# Side-chain replacements in a minibinder against RaiA

An arginine near the start of the chain marks the binding site on RaiA, a ribosome-associated translation inhibitor from Spirochaetia. It lies in a β-sheet among acidic, histidine and hydrophobic side chains. All structures and binding effects described here were computed, and none was measured.

Target sequence: MNIEIRGVHHEVGEKEKDLINKKLGRLSFAEDGIVDLHFIIMKEKSGFKVESTVHFRWGHQFFLHADDHDVTKAIDLLFDKLEVAITKEKEKIKEHKGGVSPDKV

Starting 87-residue minibinder: DEDVEYSRRVYRVIVKVGDKRYAVYFRFKKDNKELRKDAVKKMRELGKKYKDGDVEKIREEVEEYFLEKYGLDESELILTMARELNQ

The two are predicted to dock like this:
């Protein structure tokens, strides 16, 4: 899994990088299926927009974002959305793989 | 939340830089077919130019190209490059 973190009108600090890296553990269940996971932190007039692009090994890709006045809260919200979206994608692939899944999700 | 998109709003192109391959992810604030075509063309041109792969220089030159030609800054064209793994 390749991780990229970039700022737009904002220099990404070590605290922000550390927070993102810590929260990657929430996505470890899907690490084998994610090729690229990108984060963009954008400074706006009165807050931050954080964005993520996820590219899966099977060719699917999605894009999502979260906004907050506080960059830490925006990152937290983004990971909540990431976890939900990635879980749905993983469940969808599991169903198509054979139509039979263990009752363990 | 309803902000999750499975759309192809973010475009992905593979650019060869020397003996390495990079996945370039880009989006425009206002999507436009001609802008997308020009971006791909420019990225591939620069990939040939910078064989030893200063990926940040490629990104910077694409951004400058779009600023000068179209007046689009980094908030209007957002671009990330990553070395393709396992390829």
């Amino acid at each position: 899994m390749n991780i990229e973190i970039r700022g737009v009108h904002h220099e990404v600090g070590e605290k922000e990088k550390d927070l993102i890296n810590k929260k990657l553990g929430r996505l470890s269940f899907a690490e084998d299926g994610i090729v690229d996971l990108h984060f963009i932190i954008m400074k706006e007039k009165s807050g931050f927009k954080v964005e993520s692009t996820v590219h899966f090994r099977w060719g699917h890709q999605f894009f999502l974002h979260a906004d907050d006045h506080d960059v830490t809260k925006a990152i937290d919200l983004l990971f909540d959305k990431l976890e939900v979206a990635i879980t749905k994608e993983k469940e969808k692939i599991k169903e198509h793989k054979g139509g039979v899944s263990p009752d363990k999700v | 939340d309803e902000d999750v998109e499975y759309s192809r709003r973010v475009y992905r192109v593979i650019v060869k830089v020397g003996d390495k391959r990079y996945a370039v992810y880009f989006r425009f604030k206002k999507d436009n077919k001609e802008l997308r075509k020009d971006a791909v063309k420019k990225m591939r041109e620069l990939g040939k130019k910078y064989k030893d792969g200063d990926v940040e220089k490629i990104r910077e030159e694409v951004e400058e190209y779009f600023l000068e030609k179209y007046g689009l800054d980094e908030s209007e064209l957002i671009l990330t490059m990553a070395r393709e793994l396992n390829q």

In the starting model, the binder's third strand made a backbone hydrogen bond from L79 to target R6, while binder E63 and E74 formed salt bridges with that arginine. Binder Y25 and R27 lay across the target's sheet. Each mutant was built on the current lead, the best design up to that point, and compared with it.

## 1. Y6E and L79R

Binder Y6, in the first helix, had no steady target contact, and L79 made the backbone bond to target R6. Relative to the starting design, the pair was predicted to strongly disfavor complex formation. No reliable pose emerged. An added arginine near target R6 may have been repelled, although the acid replacing Y6 could also have contributed.

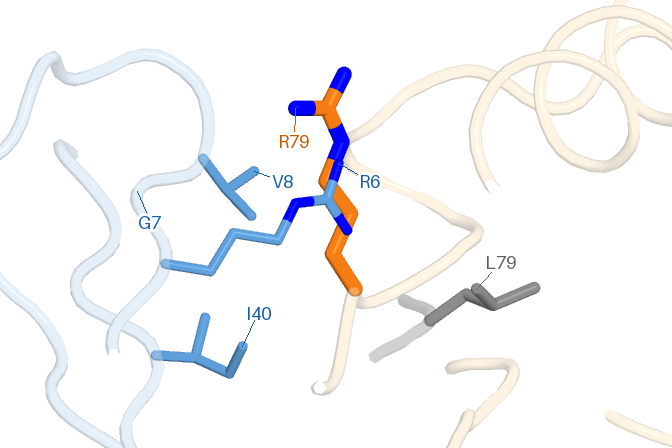
L79R laid onto the starting pose near target R6, V8 and I40, with the old side chain gray, the new one orange and target residues blue. Here and below, any dashes link polar atoms that lie close in one sampled model; the text counts only contacts that most of the models share.

## 2. E63D and A82S

Binder E63, in the third helix, paired with target R6, while A82 in the third strand only grazed target N2, D36 and H38. Carrying both replacements, the modelled complex appeared more stable, and this mutant became the current lead. D63 kept the salt bridge, and S82 hydrogen-bonded to target D36 and H38. Binder T80 also gained a hydrogen bond to H38 and packing against R6 and I40. A small hydroxyl plausibly suited this polar patch, though the two replacements were not separated.

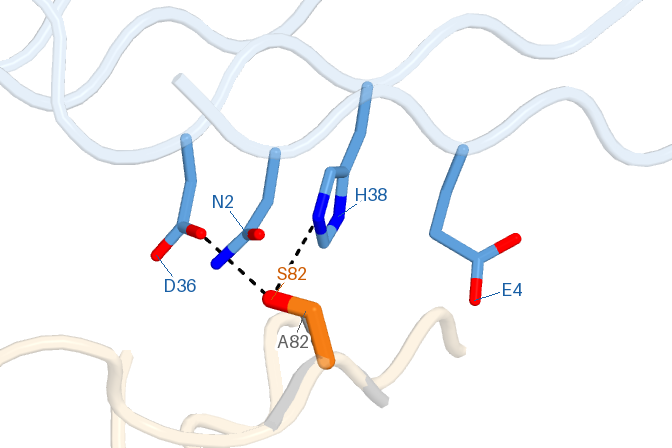
A82S beside target N2, E4, D36 and H38.

## 3. D73E and S75F

In the binder loop before the third strand, D73 hydrogen-bonded to target H9, and S75 brushed target V8, H9 and M42. The prediction placed the mutant far below the current lead. It could not be docked with confidence. The longer acid may have missed H9, or the phenyl ring may have crowded the loop.

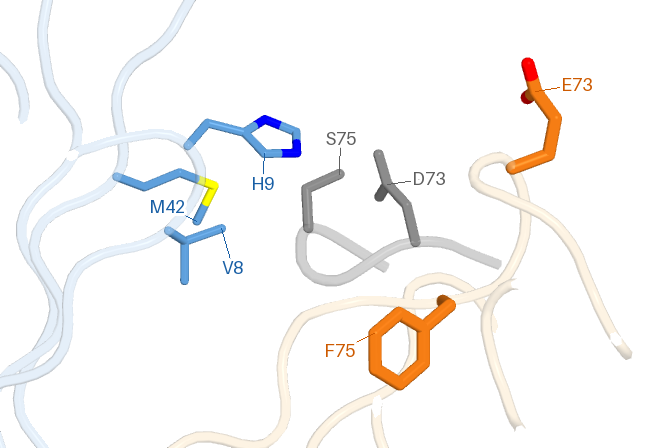
S75F and D73E laid onto the lead's pose near target V8, H9 and M42.

## 4. M81V

Binder M81, in the third strand, made only glancing contact with target E4 and H38. The computed result was probably no real difference in affinity, and the lead was retained. V81 was equally peripheral, which likely explained the tolerance. Binder S82 lost both hydrogen bonds, while R83 gained packing against target N2.

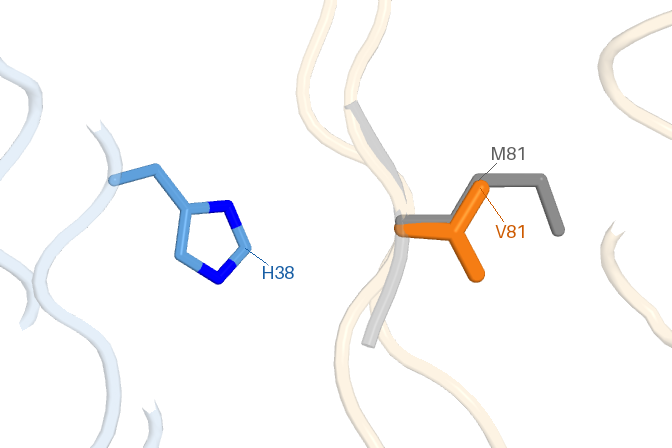
M81V beside target H38.

## 5. S82D and L85K

Binder S82 hydrogen-bonded to target D36 and H38, and L85, in the final loop, rested against target N2. The mutant was classed as strongly affinity-lowering in the prediction. No dependable complex was obtained. Aspartate would have put a negative charge next to target D36, a plausible source of repulsion, but the lysine's share was unknown.

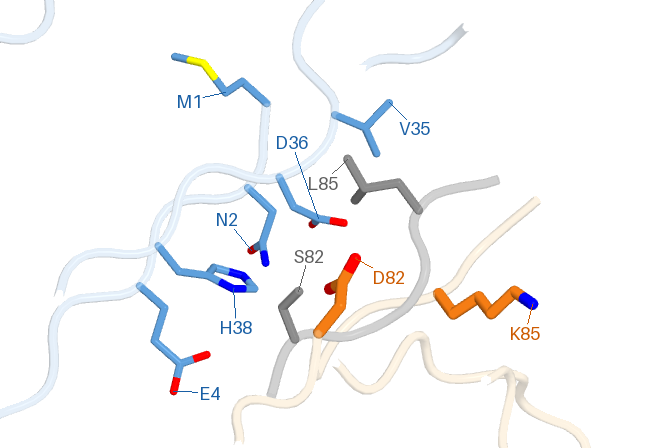
S82D and L85K near target N2, E4, D36 and H38.

## 6. E5Y and S82F

Binder E5, in the first helix, lightly touched target F63 and H65, while S82 bonded to target D36 and H38. In the model, the replacements seemed to disfavor complex formation heavily. Y5 merely skimmed target F62 and F63, and F82 made a backbone hydrogen bond to target E4 in place of the serine's bonds. Binder R83 gained a salt bridge to target D36 but lost its backbone bond to N2, and binder Y25 and T80 each lost some packing. The bulky ring at position 82 may have shifted the strand.

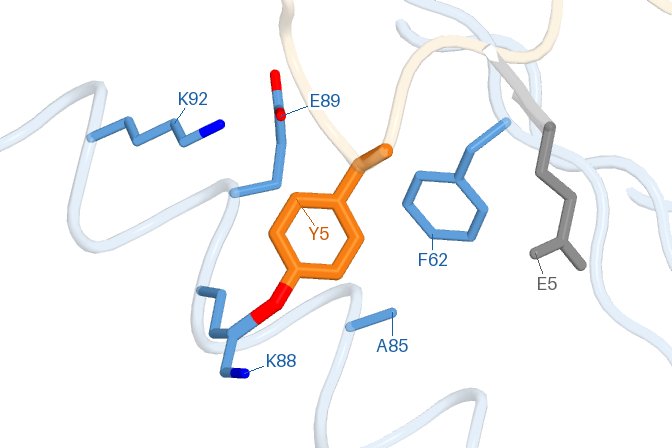
E5Y, with the old binder laid onto the new pose, near target F62, K88, E89 and K92.

## 7. R59Y

Binder R59, in the third helix, lay against target R6, bringing two positive charges together. With tyrosine there, the predicted complex appeared more stable, and the mutant became the current lead. Y59 still packed against R6 and added a hydrogen bond to target E4. Relief of repulsion and the new bond probably outweighed the loss of binder E74's salt bridge to R6 and its hydrogen bond to the target H9 backbone.

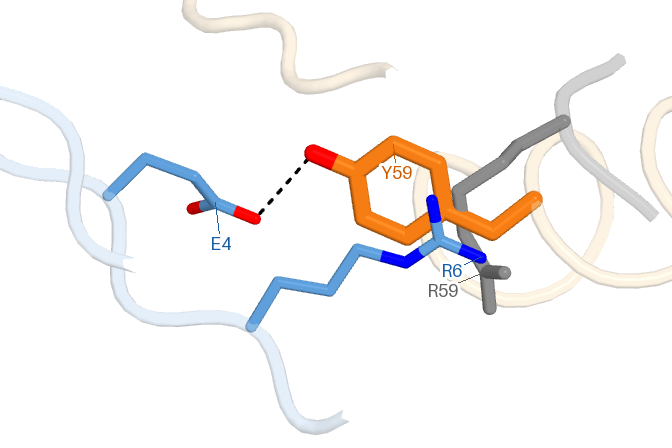
R59Y beside target E4 and R6.

## 8. Y11F and D63H

Binder Y11, in the first strand, scarcely reached target Q61, whereas D63 formed a salt bridge with target R6. The calculation ranked this mutant far below the current lead. Its placement on the target was uncertain. Removing the acid that countered R6 was the likelier cause, though the lost tyrosine hydroxyl could not be excluded.

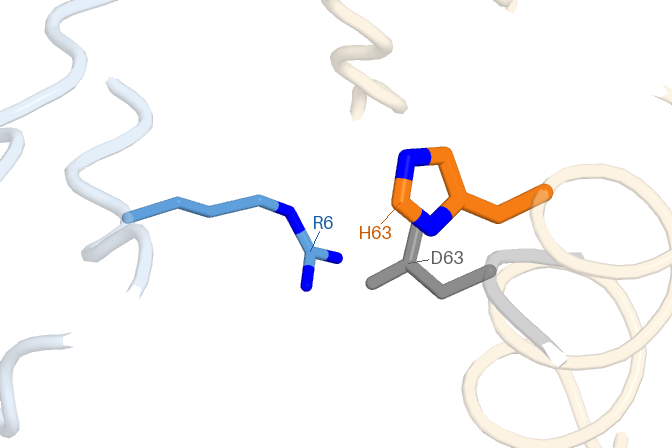
D63H beside target R6.

## 9. R12Y and E74L

Binder R12, in the first strand, packed against target H55, and loop residue E74 against target V8 and H9. The modelled outcome was probably a large loss in affinity. Yet Y12 touched both H55 and Q61, L74 kept the loop's packing, and binder Y25 and D73 gained hydrogen bonds to target H55 and H9, respectively. These contacts did not account for the loss.

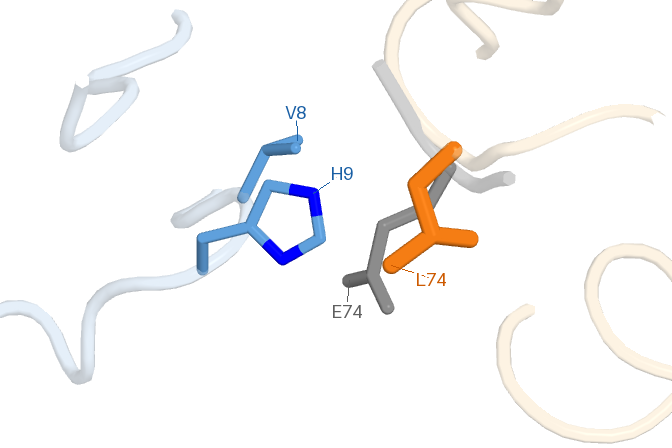
E74L beside target V8 and H9.

## 10. R12H and S82Y

Binder R12 leaned on target H55, and S82 hydrogen-bonded to target H38 in the current lead. The pair was predicted to be strongly affinity-lowering. No convincing pose was found. Tyrosine may have been too large for the serine's place, although this was also the second unfavorable mutant lacking R12.

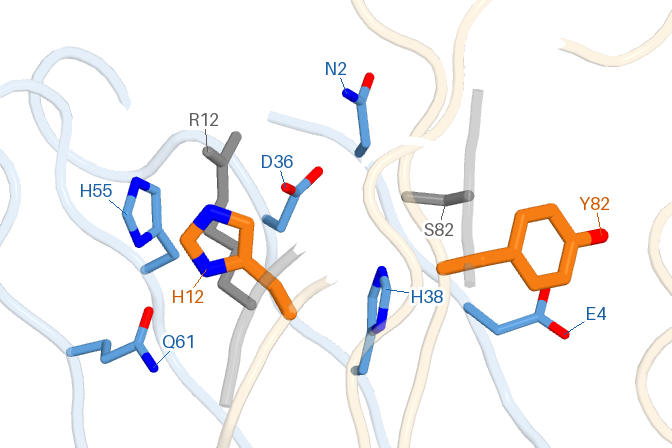
S82Y and R12H laid onto the lead's pose near target D36, H38, H55 and Q61.

## 11. R27Y and S82Y

Binder R27, in the second strand, formed a salt bridge with target E51 and packed against F63, while S82 bonded to target H38. Relative to the current lead, the replacements were predicted to disfavor complex formation sharply. The binder found no well-defined position. Recurrence of S82Y cast suspicion on bulk at that site, but the E51 salt bridge had also been given up.

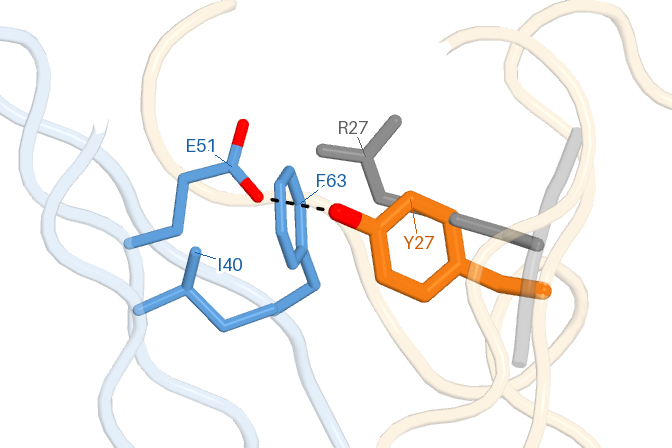
R27Y near target I40, E51 and F63.

## 12. Y59N and S82T

Binder Y59 bonded to target E4 and packed against R6, and S82 bonded to target H38. Carrying these replacements, the computed complex appeared far less stable. Its geometry was unresolved. Asparagine probably lacked the reach and flat surface of tyrosine, and threonine's extra methyl group may have hindered the fit near H38.

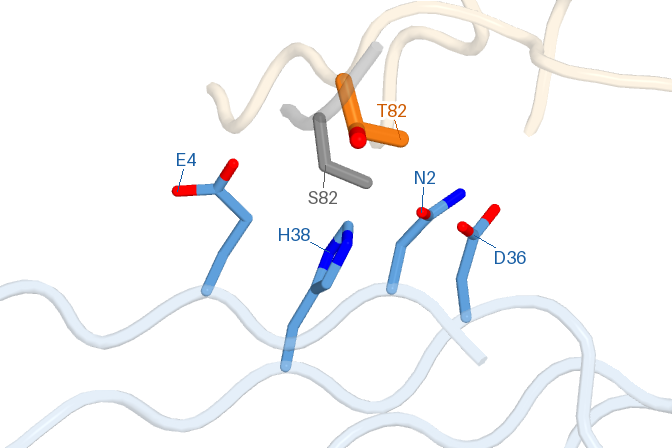
S82T near target N2, E4, D36 and H38.

## 13. S75E and L85V

Binder loop residue S75 packed against target M42, and L85 made only marginal contact with target N2. The prediction placed the mutant above the current lead, which it replaced. E75 formed a salt bridge with target K49 despite lying near the like-charged E44. V85 settled against N2, and binder I78 gained packing against target R6 and V8. Either the charge pair or the closer packing could have supplied the gain.

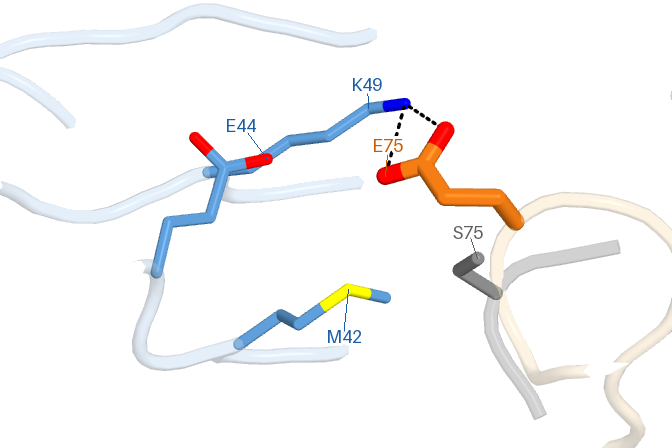
S75E, with the old binder laid onto the new pose, near target M42, E44 and K49.

## 14. I78P and E84K

Binder I78, in the third strand, packed against target R6, V8 and I40, while E84 in the final loop had no persistent contact. The calculation pointed to a probable large loss in affinity. No trustworthy pose resulted. Proline offers less hydrophobic reach and no backbone NH, so it may have disturbed both packing and strand geometry. The charge reversal at position 84 could have added to this.

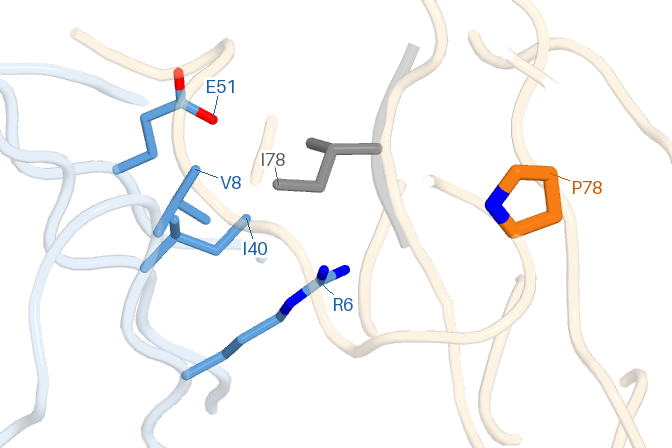
I78P laid onto the lead's pose near target R6, V8 and I40.

## 15. E64K

Binder E64, in the third helix, made no lasting contact with the target. Its replacement was predicted to be affinity-lowering. K64 made none either, but binder E75 lost its salt bridge to target K49, and I78 lost packing against target R6 and V8. The effect was presumably indirect, perhaps through altered charge interactions within the binder.

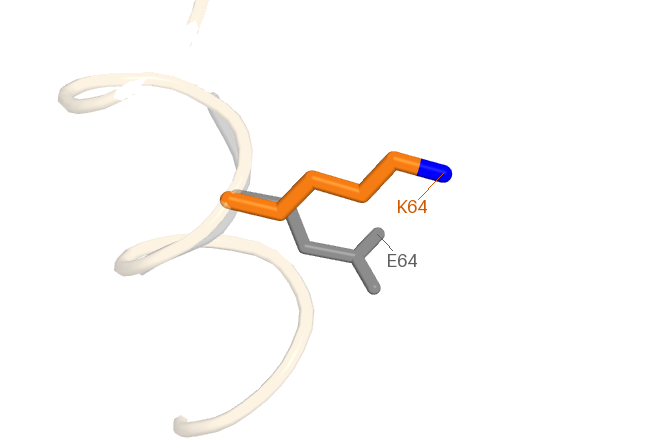
E64K, with no target residue close enough to be drawn.

## 16. V4E and E74P

Binder V4, in the first helix, had no regular target contact. E74 packed against target V8, H9 and M42 and hydrogen-bonded to H9. The pair seemed to leave predicted complex formation essentially unaffected, and was not carried forward. The new glutamate stayed clear of the target, and P74 only brushed V8 and H9. Binder D73 picked up a hydrogen bond to H9, possibly compensating, while E75 moved away from both target K49 and E44.

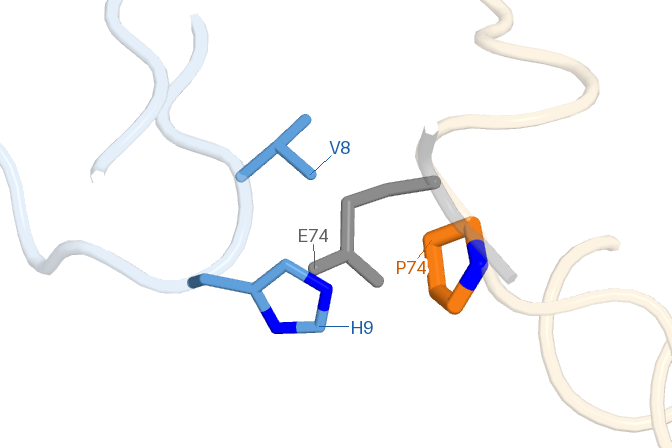
E74P, with the old binder laid onto the new pose, near target V8 and H9.

## 17. I78P

Binder I78, which contacted target R6, V8 and I40, was here replaced alone. The modelled complex appeared less stable than that of the current lead. P78 retained only I40, and binder E75 lost its salt bridge to target K49. New contacts from binder E5 to target F63 and from D73 to target H9 evidently did not compensate. Proline alone thus sufficed for a loss, probably through reduced packing, though a smaller loss than with E84K.

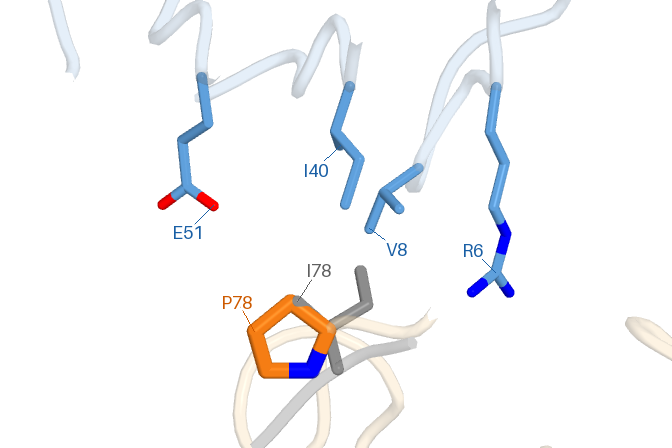
I78P beside target R6, V8 and I40.

## 18. R27Y and E84K

Binder R27 paired with target E51 and packed against F63, while E84 had no stable contact. The computed ranking put the mutant about level with the current lead, which was kept. Y27 packed against target I40, T53 and F63 and hydrogen-bonded to T53, while K84 grazed target N2. Binder R8 took over the E51 salt bridge, and E75 lost its bridge to target K49. This tolerance suggested that S82Y was the main liability in mutant 11, although the leads differed.

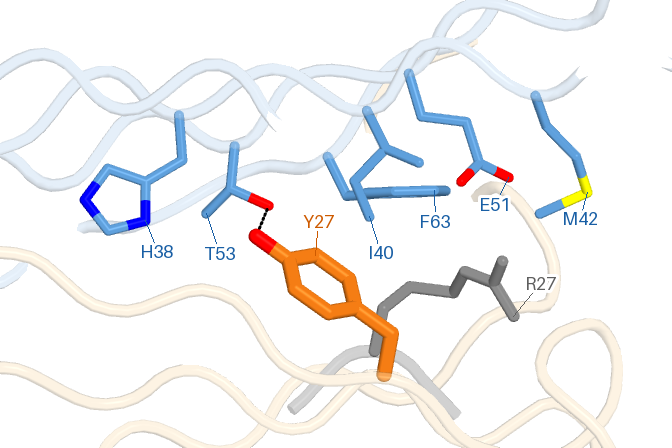
R27Y near target I40, E51, T53 and F63.

## Final design and target preferences

The best design was mutant 13, carrying R59Y, E63D, S75E, A82S and L85V. It was predicted to bind far better than the starting design, with a confidently modelled interface.

Final sequence: DEDVEYSRRVYRVIVKVGDKRYAVYFRFKKDNKELRKDAVKKMRELGKKYKDGDVEKIYEEVDEYFLEKYGLDEEELILTMSREVNQ

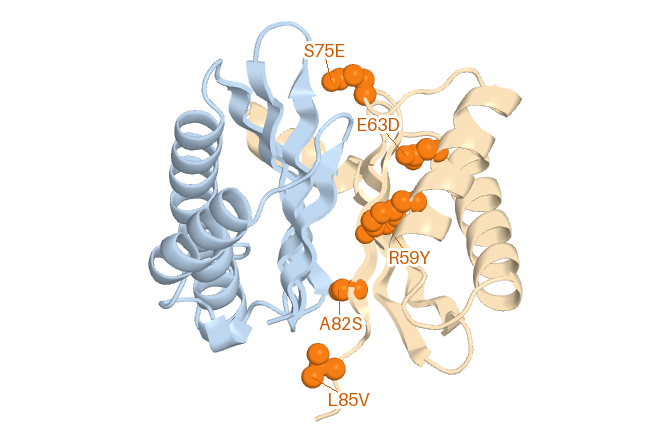
The final complex, with the target pale blue, the binder pale orange and side chains that differ from the start shown as orange spheres.

The predictions favored a binder that surrounded target R6 with complementary groups: a backbone hydrogen bond from position 79, an acid at 63, and a tyrosine at 59 that also reached target E4. Isoleucine at binder position 78 covered target V8 and I40, while T80 and a small serine at 82 met the polar patch around target H38 and D36. Binder V10, R12 and Y25 held the rest of the sheet through target Q61, F63, H55 and T53, although V10 and Y25 were never varied.

The models were more permissive at binder positions 27, 74 and 81, where tyrosine, proline and valine, respectively, appeared in neutral mutants. Glutamate at 75 and valine at 85 were favored together, but the salt bridge to target K49 could be lost without a net penalty.

The predictions argued against arginine at binder position 59 beside target R6, proline at 78 and lysine at 64. Mutants that replaced R12, removed the acid at 63, or put a larger or acidic residue in place of S82 also fared much worse, though each carried a second replacement.